The binder covered a mostly hydrophobic helical face of its target, a DNA-binding domain protein from unclassified Caudoviricetes, and extended onto a more polar patch formed by another helix and its flanking loops.

Target sequence: MFFIIHGAIVYLIETKRDLEMNIGKSISVACAMRTKTRGELAECLGVNKQTVSNWSQGHTSPKPFQMELIAAFFGMKTSEFIALGEDE

Starting binder, 70 residues: SHKEKEEIKENLLDGIDMIHRKIMSINIKIFEKGLEKGDMKLIMIAIILTIITITIHEILEELVEEAANQ

Predicted starting complex, target first:
Amino acid sequence: MFFIIHGAIVYLIETKRDLEMNIGKSISVACAMRTKTRGELAECLGVNKQTVSNWSQGHTSPKPFQMELIAAFFGMKTSEFIALGEDE
Amino acid sequence: SHKEKEEIKENLLDGIDMIHRKIMSINIKIFEKGLEKGDMKLIMIAIILTIITITIHEILEELVEEAANQ
């Protein structure tokens, strides 16, 4: 029974997808579209500015519920927010 | 103060996340190299490192939560 090995493989695949997201670009584009600042985002979510900076630099990633709150702050669906940072 | 403790906790958890993401990036590169070469040893090394990385991450998060409650 290799449930642990299967779980590790799934985690590797999912983590690669998460690391390929460009949340920093999504935040920059959304801020420009909605005339908002990273400081306003931090205040709205109740996180400090360094946390938003870490997300923006790709050092950390927002948790799923935080991703939903970020998208809501910008008045868009989570999928739309993530798509802003994708290369086209 | 209570706000200072919450900020310290938030910063520690962010730091743990940064380290976790960096190590996972390395593990992913090893995994992909193993797949590319058909090298089962590299694939298993990446899997084992990932299990260790997840375990250490969980332990560190628990330690931060315990320290914040004191």

All structures here were modeled, and every verdict on binding was predicted from them rather than measured.

The binder's first helix ran along the site, from target Val47 and Thr51 at one end to Ile9, Leu12 and Lys16 at the other. Its second helix lay against target Ile4, Ile5, Ala8 and their neighbors. Each step made substitutions in the baseline, the best binder up to that point.

The first step put serine in place of both Asp17 and Asn27, and glutamine in place of Glu32. Asp17 had rested on target Thr60, Asn27 had grazed target Leu12, and Glu32 had formed a salt bridge with target Lys16. The variant was predicted to bind far worse and could not be placed reliably on the target. Losing the charge pair was a plausible cause, although the three effects could not be separated.

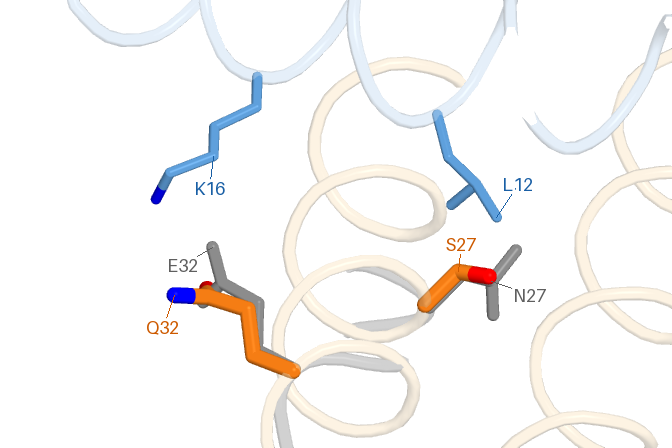
Glutamine in place of Glu32 and serine in place of Asn27, overlaid on the earlier pose, with old side chains gray, new ones orange, and target Leu12 and Lys16 blue. Each close-up shows one of several predicted models, with close polar atoms joined by dashes; a bond that most other predictions lack is treated as absent in the text.

The second step tried glutamate in place of Asp17, the residue against target Thr60. This design scored above the baseline and replaced it. Glu17 kept that contact and added a hydrogen bond to the backbone of target Ser61, probably because its extra methylene carried the carboxylate farther. Binder Asp14 also gained a hydrogen bond to target Asn54, while binder Glu10 lost one to target Thr51.

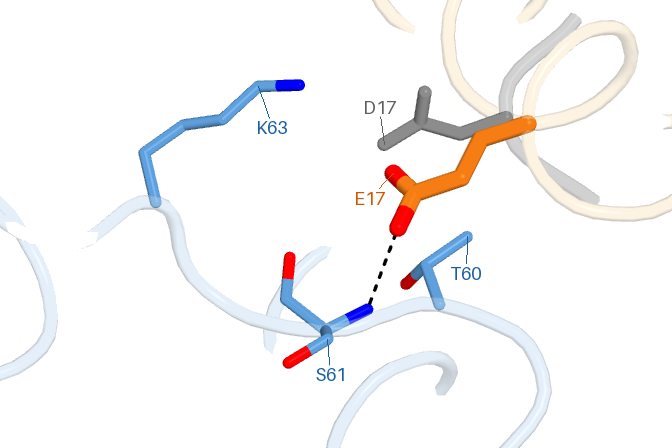
Glutamate in place of Asp17, beside target Thr60, Ser61 and Lys63.

Next came alanine in place of Arg21, lysine in place of Glu32 and aspartate in place of Ile47. Arg21 had paired with target Asp18, Glu32 with target Lys16, and Ile47 had nestled against target Ile5 and Ile9. The result was a much poorer predicted binder, with no dependable pose. Breaking either salt bridge, or bringing a charge into a hydrophobic contact, could have been responsible.

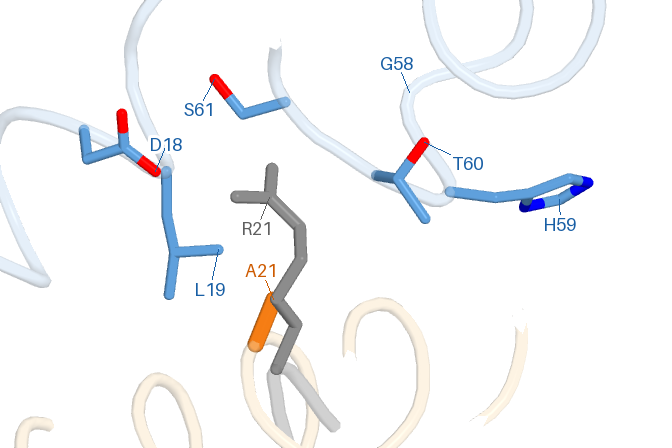
Alanine in place of Arg21, overlaid on the earlier pose near target Asp18, Leu19, His59 and Thr60.

Step four put tryptophan in place of Arg21, which, besides its salt bridge, had touched target Leu19 and Thr60 and hydrogen-bonded to the backbone of target His59. The variant scored far below the baseline. Trp21 retained only the Leu19 contact, and the binder shifted, trading contacts with target Asn48, Asn54 and Thr60 for others with target Glu68 and Thr78. A bulky neutral ring apparently could not anchor it as the flexible, charged arginine had.

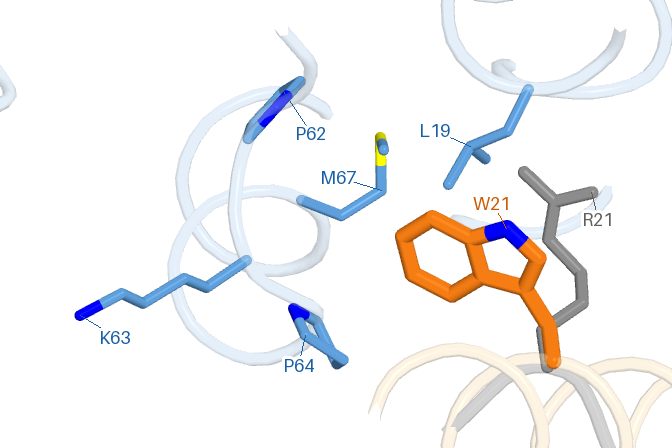
Tryptophan in place of Arg21, with the old binder overlaid on the new pose near target Leu19, Pro62, Lys63, Pro64 and Met67.

In step five, serine stood in place of Phe31, whose ring had covered target Ile9 and Leu12. Predicted binding was far worse, and no convincing complex emerged. A small polar side chain presumably left that hydrophobic patch unfilled.

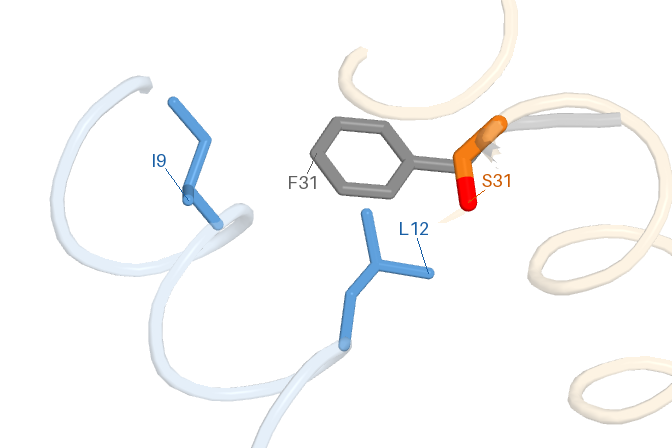
Serine in place of Phe31, overlaid on the earlier pose beside target Ile9 and Leu12.

The sixth step combined serine in place of Glu10, arginine in place of Glu32 and phenylalanine in place of Ile47. The old residues had, respectively, hydrogen-bonded to target Asn48, paired with target Lys16, and leaned on target Ile5 and Ile9. This was a far poorer predicted binder, and its placement was uncertain. Arginine may have repelled target Lys16, though crowding by phenylalanine or the lost glutamate at position 10 could also have mattered.

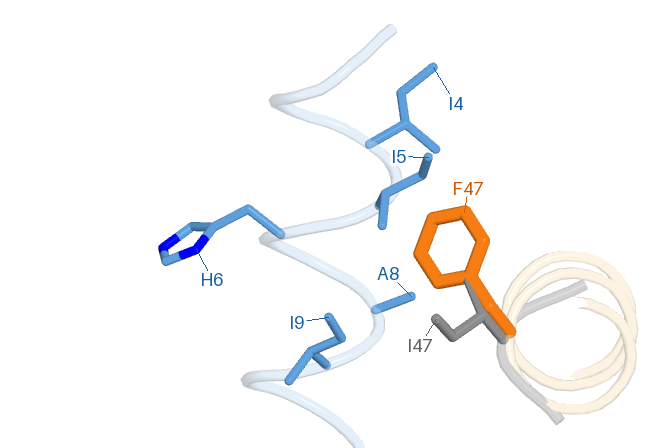
Phenylalanine in place of Ile47, overlaid on the earlier pose near target Ile4, Ile5, Ala8 and Ile9.

Step seven introduced arginine in place of Glu10, aspartate in place of Met18 and histidine in place of Glu32. Met18 had lain against target Asn54, His59 and Thr60, while the glutamates had engaged target Asn48 and Lys16. The design scored far below the baseline. With no trustworthy pose the cause remained open, but it had given up both methionine's nonpolar reach and the acidic partner of target Lys16.

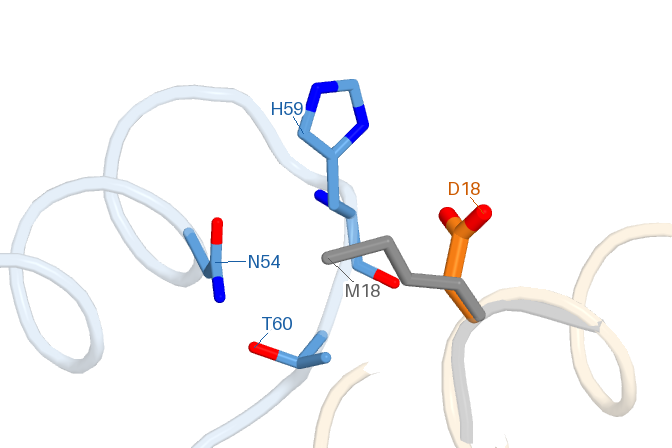
Aspartate in place of Met18, overlaid on the earlier pose beside target Asn54, His59 and Thr60.

The eighth step put threonine in place of Glu10, valine in place of Ser25 and tyrosine in place of Ile54. Their target partners had been Asn48, Leu19 (only marginally) and Tyr11, respectively. The variant was predicted to bind worse. Val25 and Tyr54 kept the same partners, but Thr10 merely brushed target Thr51. Binder Asp14 lost its hydrogen bond to target Asn54, while binder Arg21 gained one to the backbone of target Gly58. Threonine may have been too short to reach Asn48, though its effect was not isolated.

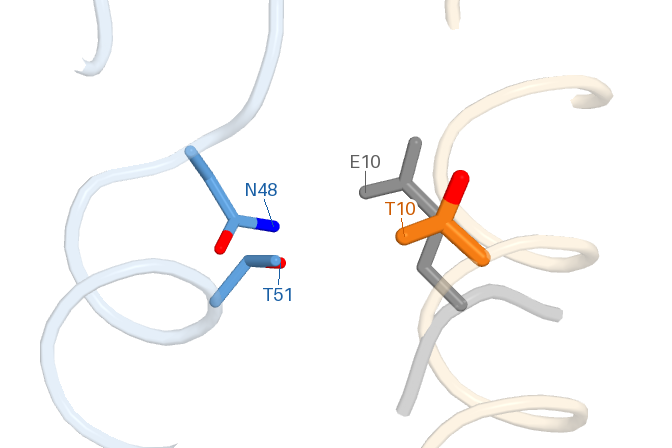
Threonine in place of Glu10, with target Asn48 and Thr51.

Step nine tested lysine in place of Ile28, which had sat against target Thr15 and Lys16. It gave a much poorer predicted binder with no well-defined position on the target. The likely difficulty was exchanging nonpolar packing for a positive charge beside the target's own lysine.

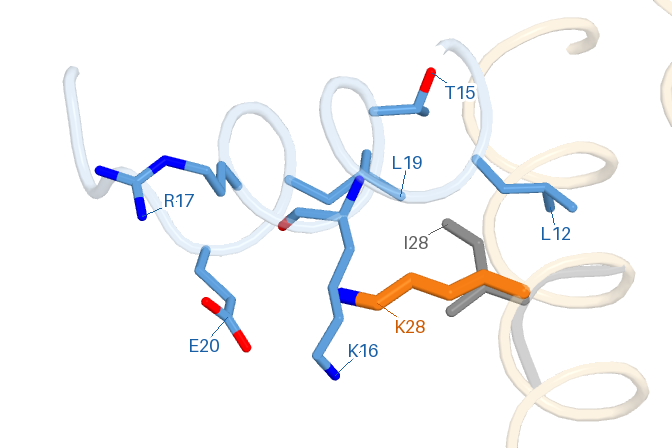
Lysine in place of Ile28, overlaid on the earlier pose near target Leu12, Thr15, Lys16 and Leu19.

The tenth step put asparagine in place of Asp14, which had hydrogen-bonded to target Asn54 and touched target Thr60. The design was predicted to bind better and became the baseline. Asn14 hydrogen-bonded to target Thr51, as did binder Glu10, which also settled against target Asn48. Binder Asn11 added a hydrogen bond to Asn48. An amide can donate as well as accept hydrogen bonds, which may have suited this uncharged polar patch.

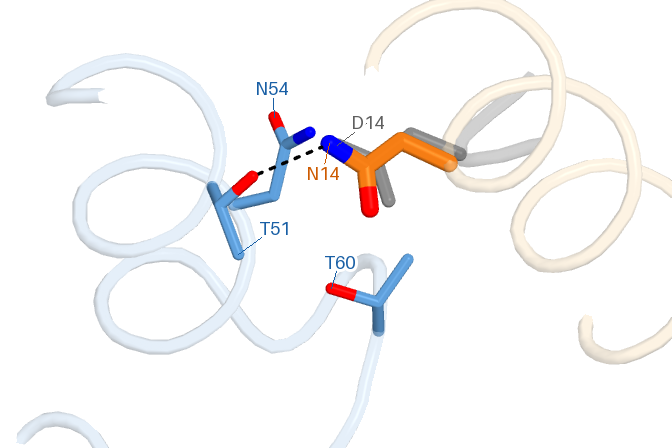
Asparagine in place of Asp14, with target Thr51, Asn54 and Thr60.

Step eleven brought glutamine in place of Glu10, leucine in place of Ile28 and lysine in place of Leu63. Glu10 had contacted target Val47, Asn48 and Thr51, Ile28 had met target Thr15 and Lys16, and Leu63 had had no lasting target partner. The combination scored above the baseline and was carried forward.

Gln10 held on to target Val47 and Asn48 and exchanged the Thr51 hydrogen bond for one to the backbone of target Gly46, plausibly through its new donor group. Leu28 lay against target Leu12 and Lys16, and binder Lys63 stayed out of the interface. Binder Glu7 engaged target Asn48 and binder Asn14 pressed against target Thr51, while backbone hydrogen bonds to target His59 and Ser61 disappeared. Binder Glu32 lost its packing but kept its salt bridge. No single substitution could be credited.

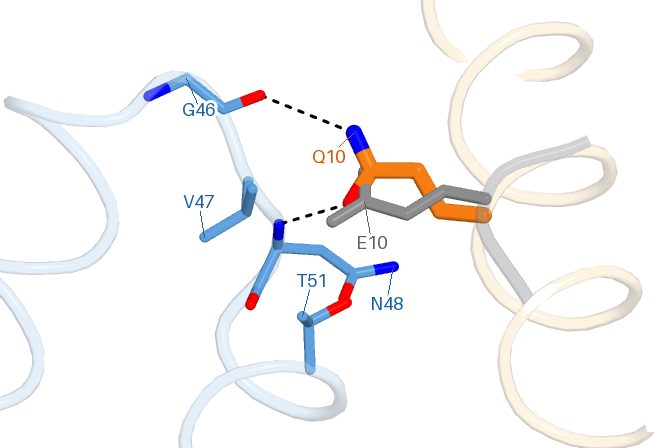
Glutamine in place of Glu10, with target Gly46, Val47, Asn48 and Thr51.

The twelfth step put leucine in place of Gln10, methionine in place of Phe31 and aspartate in place of Glu61. Gln10 had hydrogen-bonded to target Gly46 and Asn48, Phe31 had covered target Ile9 and Leu12, and Glu61 had skimmed target Lys63. The variant was predicted to bind far worse. Leu10 and Asp61 made no persistent contacts, and Met31 reached only target Leu12. Lost hydrogen bonds and thinner hydrophobic packing may both have contributed.

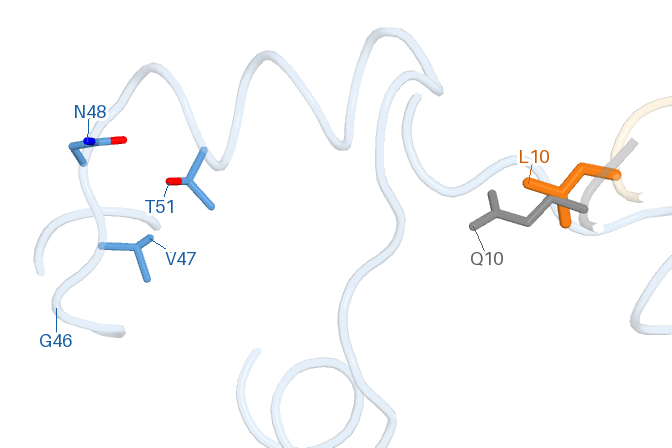
Leucine in place of Gln10, with target Gly46, Val47, Asn48 and Thr51.

Step thirteen tried phenylalanine in place of Glu7, which had touched and hydrogen-bonded to target Asn48. This was a poorer predicted binder. The ring only grazed Asn48, and its lack of a polar group probably explained the loss.

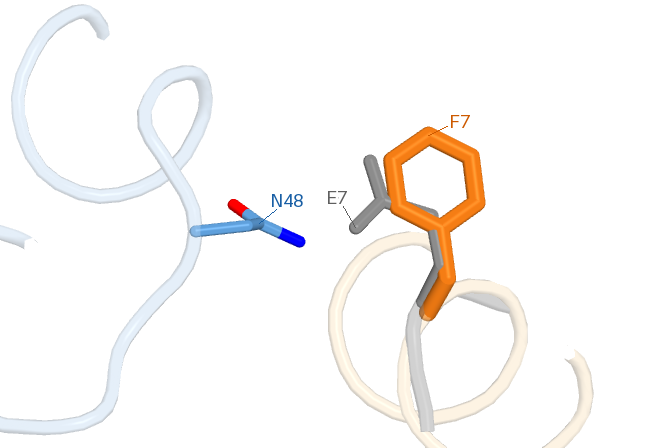
Phenylalanine in place of Glu7, beside target Asn48.

In step fourteen, alanine stood in place of Glu32, the salt-bridge partner of target Lys16. The design scored far below the baseline and had no reliable pose. This lone substitution suggested that the charge pair was important, and that its removal might also have hurt the earlier variants with glutamine, lysine, arginine or histidine there.

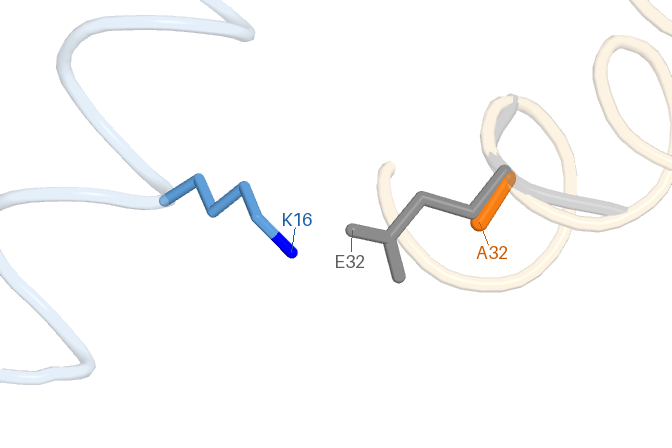
Alanine in place of Glu32, overlaid on the earlier pose beside target Lys16.

The fifteenth step put glycine in place of Glu17, which by then had a salt bridge to target Lys63 as well as its contact with target Thr60. Predicted binding was worse. Gly17 made only glancing contact with target His59 and Thr60. The missing side chain was the likely reason, perhaps compounded by glycine's tendency to loosen helices.

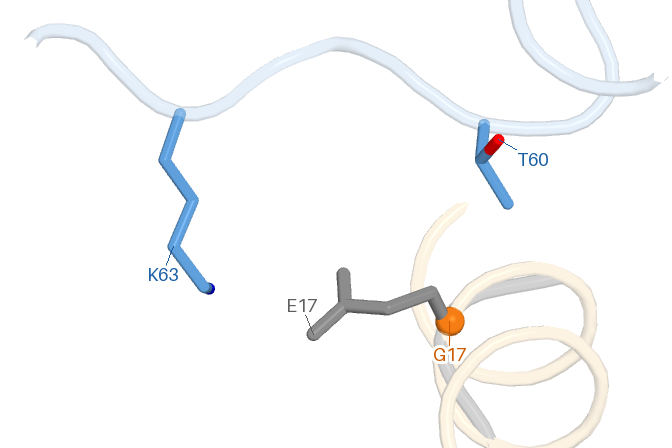
Glycine in place of Glu17, with target Thr60 and Lys63.

Step sixteen combined lysine in place of Glu7, arginine in place of Gln10 and aspartate in place of Glu17. Glu7 and Gln10 had held the target loop around Asn48, and Glu17 had met target Thr60 and Lys63. The result was a far poorer predicted binder. The pose moved, none of the new residues maintained contact, and binder Asn11 and Asn14 lost their hold on target Asn48 and Thr51. Together, the changes in charge and reach seemed to disrupt the polar network.

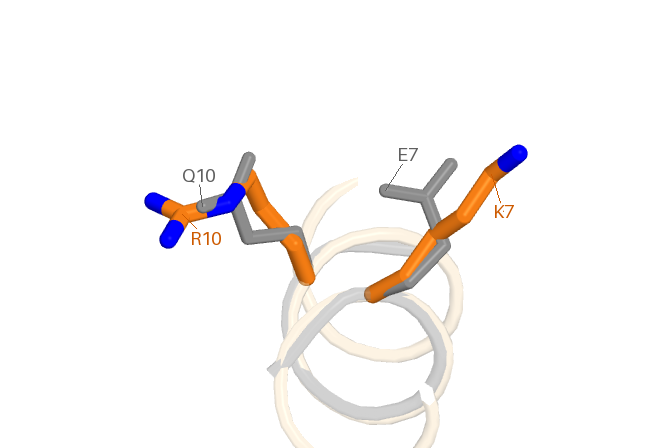
Arginine in place of Gln10 and lysine in place of Glu7, with the old binder overlaid on the new pose.

The best design was therefore that of step eleven, which was predicted to bind far better than the start and had a confidently modeled interface. It carried Gln10, Asn14, Glu17, Leu28 and Lys63.

Final binder: SHKEKEEIKQNLLNGIEMIHRKIMSINLKIFEKGLEKGDMKLIMIAIILTIITITIHEILEEKVEEAANQ

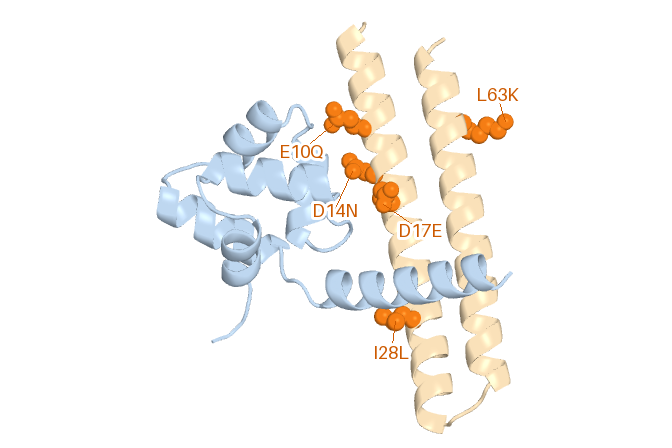
The final complex, with the target pale blue, the binder pale orange, and side chains that differ from the start as orange spheres.

The predictions favored a hydrophobic center bordered by matched charges. On the binder, that meant a large nonpolar Phe31 over target Ile9 and Leu12, an aliphatic residue at position 28, Arg21 opposite target Asp18, Glu32 opposite target Lys16, and the longer acid, glutamate, at position 17 near target Thr60 and Lys63. Binder His20, Met24, Ile47, Thr50, Ile51 and Ile54 completed the cover of the helical face, and Met18 rested on target His59, although none of these was tested alone.

At the polar patch, the predictions favored hydrogen-bonding side chains, with binder Glu7 and the amides Gln10, Asn11 and Asn14 gathered around target Gly46, Asn48 and Thr51. They argued against hydrophobic replacements in that network, positive charge beside target Lys16, very small residues at binder positions 17 and 31, and the loss of either Arg21 or Glu32.